Fitting a nanobody to a saccharopine dehydrogenase domain

An isoleucine on one of the target's strands offers its backbone for hydrogen bonding, and the starting nanobody lays its CDR3 loop alongside. The target is a saccharopine dehydrogenase NADP-binding domain-containing protein from Hyphomicrobiales, possibly just one domain of it. Every structure and outcome here is computed, with no experiment behind it.

Target sequence: MNTLVIYGAAGYTGGMAAEHATSAGLNLILAGREQSRASLEAMADRLGASIRLFSIDNPDAVAAGLDCISVLLNAAGPFANTAEPLMSAAIRAGVHYLDFSAELDTYREALALDVRARAAGVMLLPGSGGSVAMLGSLAGHAVARVRKPPEDQHRASCGRCDVEGVSHQREPEYRDGDASSR

Starting nanobody: QVQLVESGGGLVQAGGSLRLSCAASRRYFDKVSVAWFRQAPGKEREFVAKIQSVSGRTTYGDSVKGRFTISRDKGKNTVYLQMDSLKPEDTAVYYCAATLVETGDTGEEYYKYWGQGTQVTVSS

Backbone model:
């Protein structure tokens, strides 16, 4: 299953992204901090989505928040504070990352993480969050990779996440380290 | 709105088994995480078991691990709690609760929708 997490979904930009992702038929999780619970619940009830609540200040909570997903869209500004922690967590989780940043520092941080991202088969795409086609392609790419991963299969062996998909899904991208050839 | 209806409570002898059901209304069944909580007379409500919406992961309270099994039937929009090897200490009102929030935490504050509860009594 191709699942998108939007972190910061209670904000204006995150909410618009959630509407577009739903219209495009993507499986969606709305995420944010506990303070946004009420707004996220109203949105999730309207859109038919699940919610994850976590703070980026707790790396273990972020890791749990990215469990069993394909793509993370960071809509939580200011990106100077949120982008690097979430990019690092996405790399560790084998999850593709996008955001809405126009900030040069975010691009610089993505470049600094490029070697690790390539080794993990993860795309870091700051500034690309407005592309529904990009989100769909990355989610489909992660599903295709499940067929033949080395280490990524162990992480994707979060077996319950794949219960419905396992019958047709084998492995996602990372072992398909073809990330270096993308 | 999610509506929850519990059933399957009753009187059972120690060592026996009972199966609780929690029927969830509407199209959100695959989007909700479901948990069972229980409250014995004079005690605080305690977590029993949960099943997460996205991952399907199950978590059990220490006092019921190995004896209780939570499961989901998507075809019937129902979550079950199979209770085996019942003890008098399992006597309580059992509540089904649901949330759109998927979390590994077991706190009741994460559950927005609650059923009315069903009594389970385990006699010696």

Numbering runs sequentially along each chain, without an antibody scheme. Target residues are marked as such, and all others belong to the binder.

Initially, L100 and E102 in CDR3 pair backbone to backbone with target I51, and V101 rests against target I51 and L53. CDR1 meets the target's helix and loop around D45 and G48, while CDR2 reaches target I29 and D67. Each step mutates the current lead, the best design so far, and is compared with it.

Problem: Is the E102Q variant worth synthesizing for tighter binding?

Solution: No, it is predicted to bind worse. E102 forms a salt bridge with target R52. Glutamine keeps the backbone pairing and hydrogen bonds to target S50 and R52, but it has no charge, and V54 slips off target I29. Neutral hydrogen bonds seem a poor substitute for the ion pair. The starting design stays.

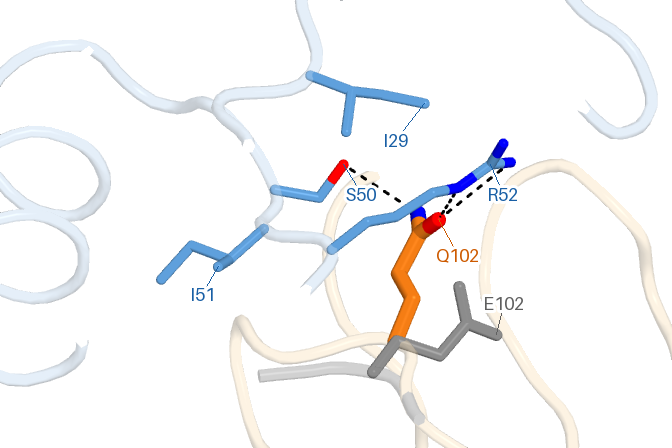
E102Q beside target S50, I51 and R52, with the old side chain gray, the new one orange and target residues blue. Dashes in these pictures mark polar contacts in a single prediction; the text goes by what most predictions agree on, which may be fewer bonds.

Problem: Do R27S and V101P bring about stronger binding?

Solution: No, predicted binding weakens sharply, and both are discarded. R27 has no steady contact, whereas V101 lies against target I51 and L53. The variant cannot be placed reliably on the target. Proline may distort the stretch that pairs with the strand, though R27S could share the blame.

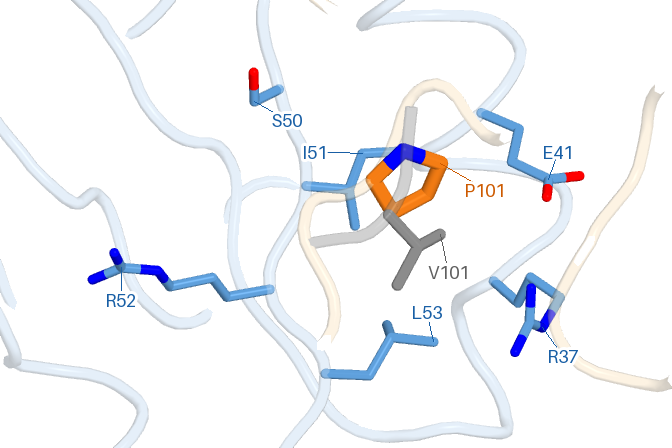
V101P near target I51, R52 and L53, with the variant laid onto the earlier pose.

Problem: Would V54M and L100S help or hurt the interaction?

Solution: Neither, really, the prediction says, so the lead stands. M54 keeps valine's contact with target I29 and adds target S50. S100 gives up leucine's packing on target A44 and D45 but retains the backbone bond to target I51, which needs no particular side chain. K112 gains a salt bridge to target D45, while Y28 and R57 lose their polar links to target D45 and D67. These changes may cancel out.

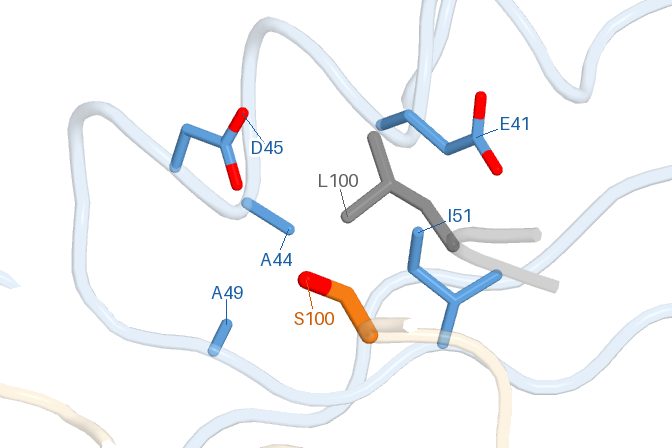
L100S among target A44, D45 and I51.

Problem: With K31P and Y110F, is binding tightened or loosened?

Solution: Greatly loosened, by the look of the model, and neither is kept. In the lead, K31 touches target G48 and hydrogen bonds through its backbone to target S50, while Y110 leans on target R37. The variant has no trustworthy pose. Proline lacks a backbone NH and could disrupt CDR1, but the loss of tyrosine's hydroxyl is not tested separately.

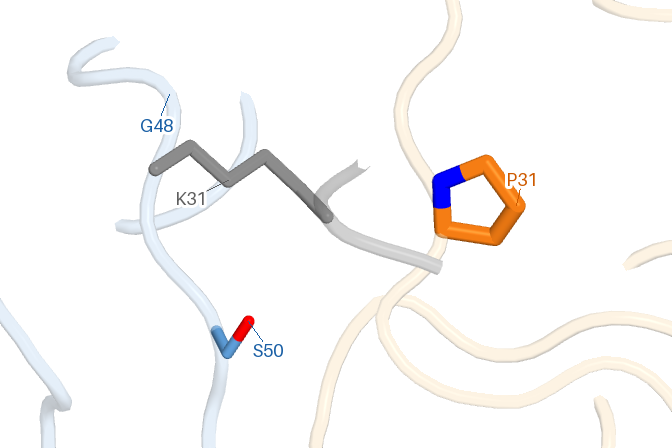
K31P near target G48 and S50, with the variant laid onto the earlier pose.

Problem: Would R27K and E102D hurt the binder's grip?

Solution: No, they are expected to improve it, and this becomes the current lead. Position 27 still has no steady contact. D102 keeps both the salt bridge to target R52 and the backbone pairing, using a shorter side chain. As the pose shifts, R26 pairs with target D45, and K31 and S53 hydrogen bond to target N27 and S50, respectively. Y28 loses its bond to target D45. The shorter acid may seat the binder better, though the credit belongs to the pair.

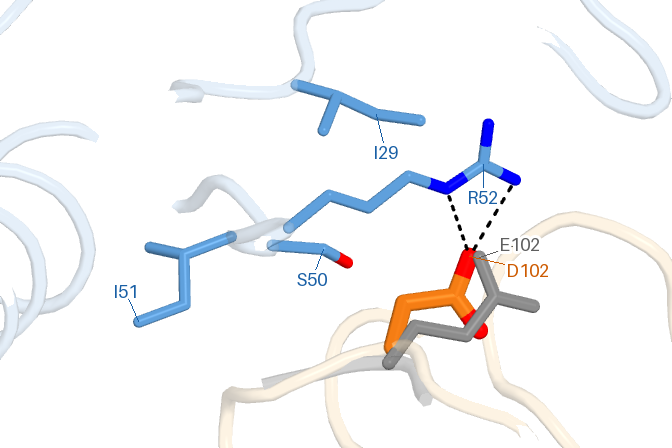
E102D beside target S50, I51 and R52.

Problem: Do V54L and S55M strengthen the binder's hold?

Solution: No, computed binding gets weaker, so both are dropped. V54 sits against target I29, and S55 against target C68. Leucine only grazes its neighbors, and methionine finds no steady partner. New contacts from Q1 to target D45 and Y110 to target R37 accompany the loss of K31's bond to target N27. The larger side chains may fit poorly together.

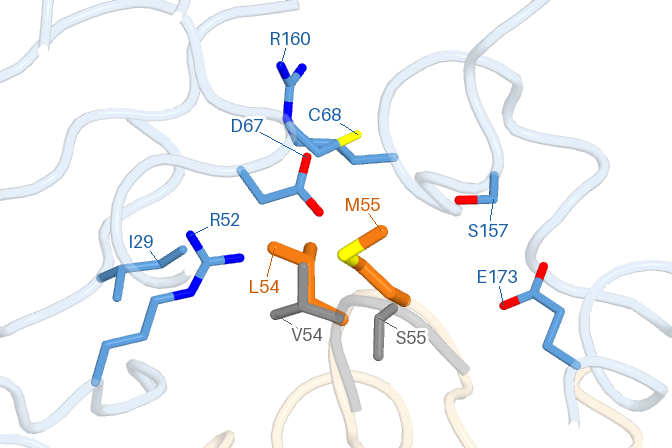
V54L and S55M near target I29, D67 and C68, with the old binder laid onto the new pose.

Problem: Is Y28W worth making for tighter binding?

Solution: Probably not; predicted binding looks unchanged, and tyrosine stays. Tryptophan covers target G48 as tyrosine does and adds a hydrogen bond to the backbone of target D45. The larger ring and added bond bring no evident benefit.

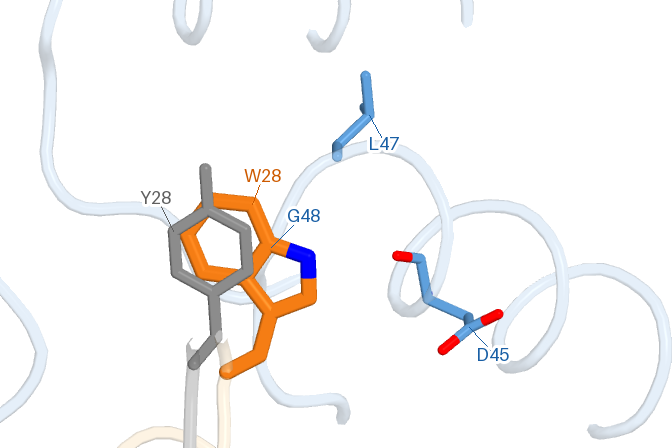
Y28W near target D45 and G48, with the old binder laid onto the new pose.

Problem: Do V54T and G56I give stronger binding than the current lead?

Solution: No, modelled binding weakens, and the lead is retained. Threonine, shaped like valine, still touches target I29. Isoleucine reaches target D162 and V163, where glycine has no steady contact. However, K31 loses its hydrogen bonds to target N27 and S50, suggesting that the new CDR2 contacts come at CDR1's expense.

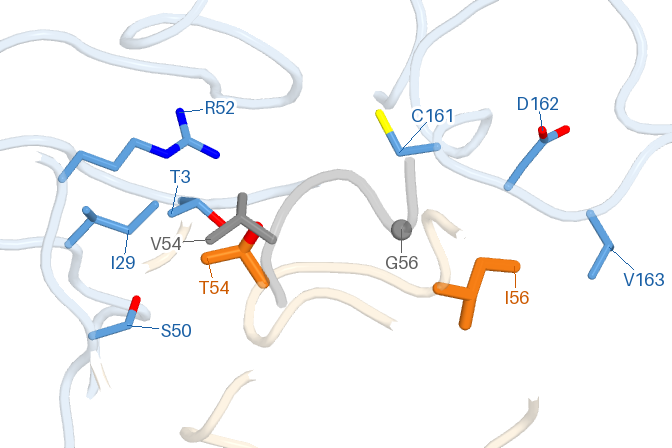
V54T and G56I near target I29, D162 and V163.

Problem: Would Y28N and L100Y help or hurt?

Solution: Help, according to the prediction, and both are carried forward. N28 trades tyrosine's packing on target G48 for a hydrogen bond to the backbone of target D45. L100 lies against target E41 and D45; Y100 lies against target A44 and D45, hydrogen bonds to the latter and keeps the strand pairing. K31's bond to target N27 is lost. A ring with a hydroxyl plausibly suits this partly polar helix, although neither mutation is tested alone.

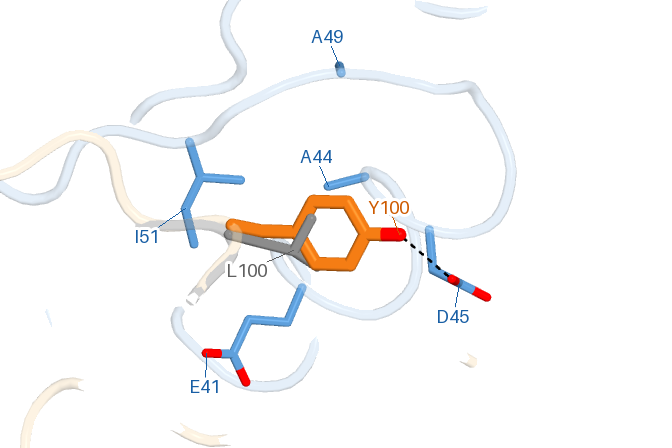
L100Y among target A44, D45 and I51.

Problem: Do K31V and V54D tighten or loosen binding?

Solution: They loosen it severely in the model and are rejected. K31's contacts with target G48, A49 and S50 vanish, as does V54's with target I29, and the binder adopts a different pose. A charge is an unlikely partner for isoleucine, and valine lacks lysine's reach, so either could be responsible.

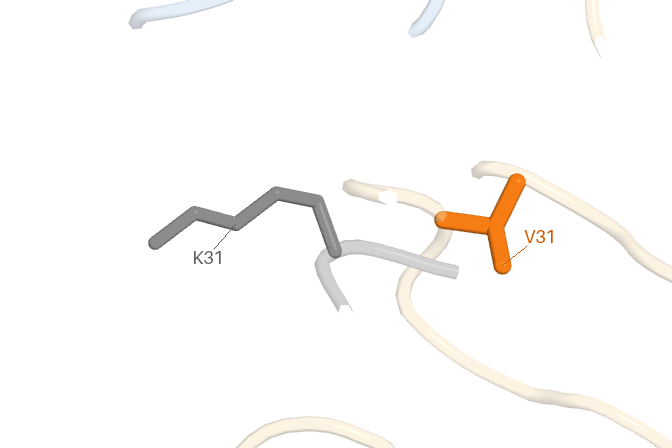
K31V with the old binder laid onto the new pose and no target residue close enough to draw.

Problem: Would S53D and D102I hurt the grip?

Solution: Yes, they are predicted to weaken it, so neither stays. D53 replaces serine's hydrogen bond to target S50 with a salt bridge to target R52, formerly D102's partner. I102 contacts target R52, A64 and G65, and its backbone pairs with target L53 instead of I51. The pose is different, and a salt bridge from elsewhere apparently cannot make up for the original arrangement.

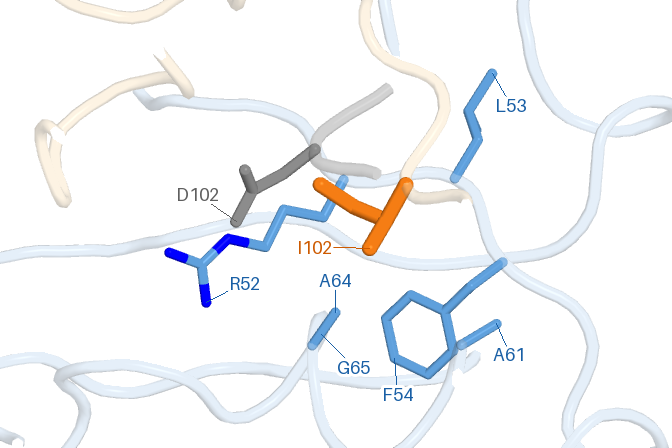
D102I near target R52, L53, A64 and G65, with the old binder laid onto the new pose.

Problem: Do R57K and K112R strengthen the hold?

Solution: No, predicted binding stays roughly where it is, as does the lead. K57 preserves the salt bridge to target D67. R112 preserves the one to target E41 and adds packing there, but comes close to the like-charged target R37. Either basic residue seems serviceable at these positions.

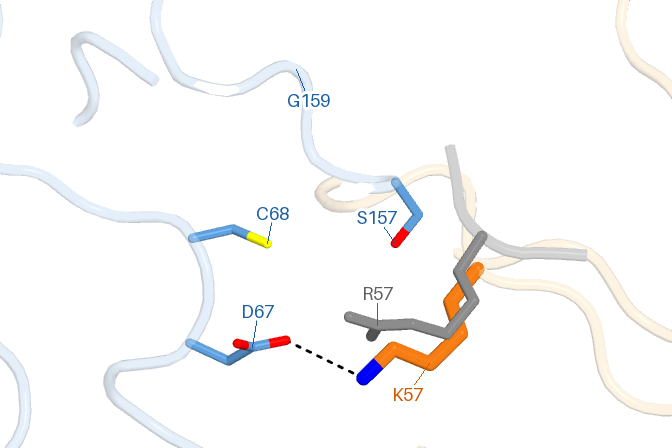
R57K beside target D67 and C68.

Problem: Is the variant with S33D and S55T worth synthesizing?

Solution: Yes, likely so: computed binding improves, making it the current lead. Position 33 has no steady contact before or after. S55 by now only brushes target C68, C158 and G159, whereas T55 settles against target C68. The added methyl group may fill a small gap, but an indirect effect of D33 remains possible.

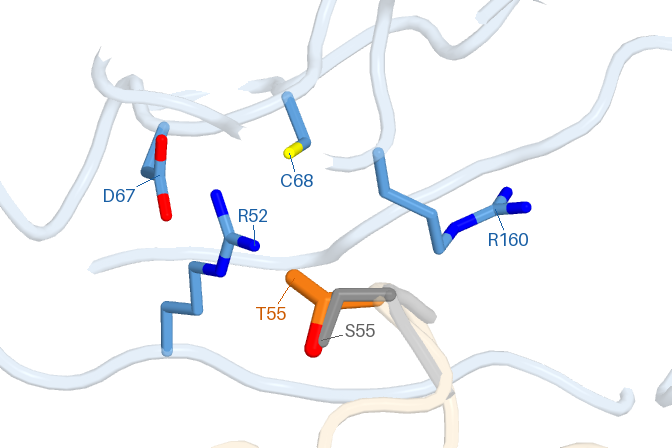
S55T near target D67 and C68, with the old binder laid onto the new pose.

Problem: Do R57G and T99S bring about stronger binding?

Solution: No, binding is expected to weaken, and both are set aside. Glycine forfeits the salt bridge to target D67 and merely skims target R160. Position 99 makes only glancing contact, with target R37 and E41 before and R37 after. N28's bond to target D45 and T55's packing on target C68 also go. The missing charge is the likelier cause, though it is not isolated.

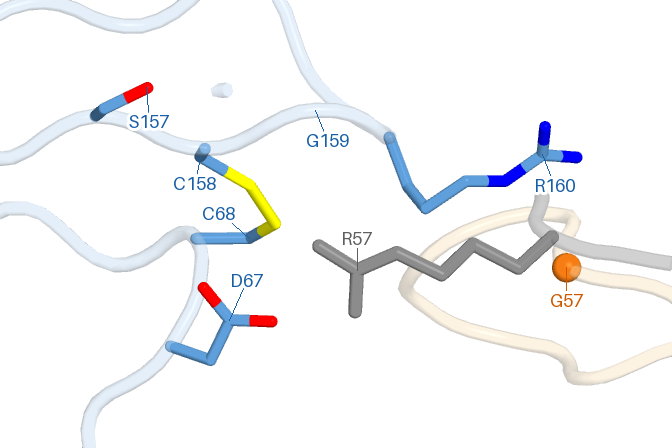
R57G near target D67 and R160.

Problem: Would R26W help or hurt the interaction?

Solution: Help, says the model, and it is adopted. R26 no longer has a steady contact in the current lead, and tryptophan only brushes target D45 as the pose shifts. This mutation alone produces the gain, but the contacts do not explain it.

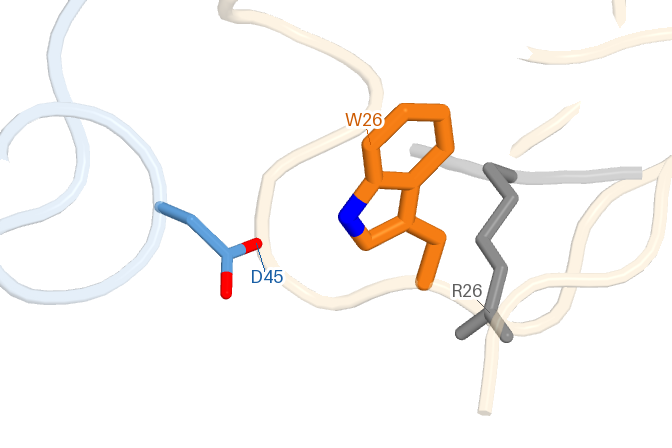
R26W near target D45.

Problem: With G56S, is binding tightened or loosened?

Solution: Seemingly neither, in the prediction, so glycine remains. G56 has no steady partner, and serine only just reaches target V163, probably too lightly to matter.

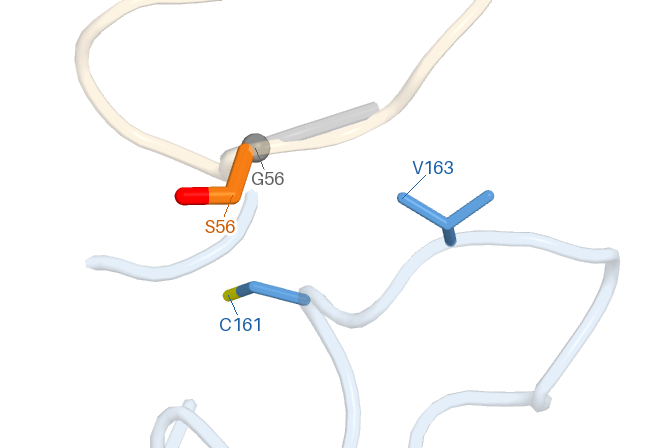
G56S near target C161 and V163.

The best design overall carries R26W, R27K, Y28N, S33D, S55T, L100Y and E102D. It is predicted to bind far better than the starting nanobody, with a confidently modelled interface.

Final nanobody: QVQLVESGGGLVQAGGSLRLSCAASWKNFDKVDVAWFRQAPGKEREFVAKIQSVTGRTTYGDSVKGRFTISRDKGKNTVYLQMDSLKPEDTAVYYCAATYVDTGDTGEEYYKYWGQGTQVTVSS

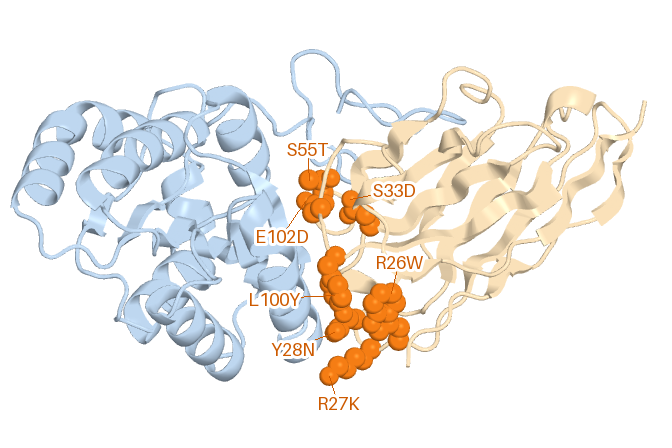
The final complex, with the target pale blue, the binder pale orange and side chains that differ from the start as orange spheres.

For this target, the predictions favor a CDR3 whose positions 100 and 102 pair backbone to backbone with target I51. They favor tyrosine at 100 against the target helix, hydrophobic valine at 101 against target I51 and L53, and a short acid at 102 for target R52.

Around that core, the favored design uses N28 and S53 to hydrogen bond to target D45 and S50, and K31 to lie along target G48 through S50. It places compact side chains at 54 and 55 against target I29 and C68, and a positive charge at 57 for target D67. Tryptophan is preferred to arginine at 26, for unclear reasons.

The predictions argue against neutralizing 102. With less certainty, because the mutations come in pairs, they also discourage proline at 31 or 101, valine at 31, an acid at 53 or 54, bulk at 55 or 56, and removing the charge at 57.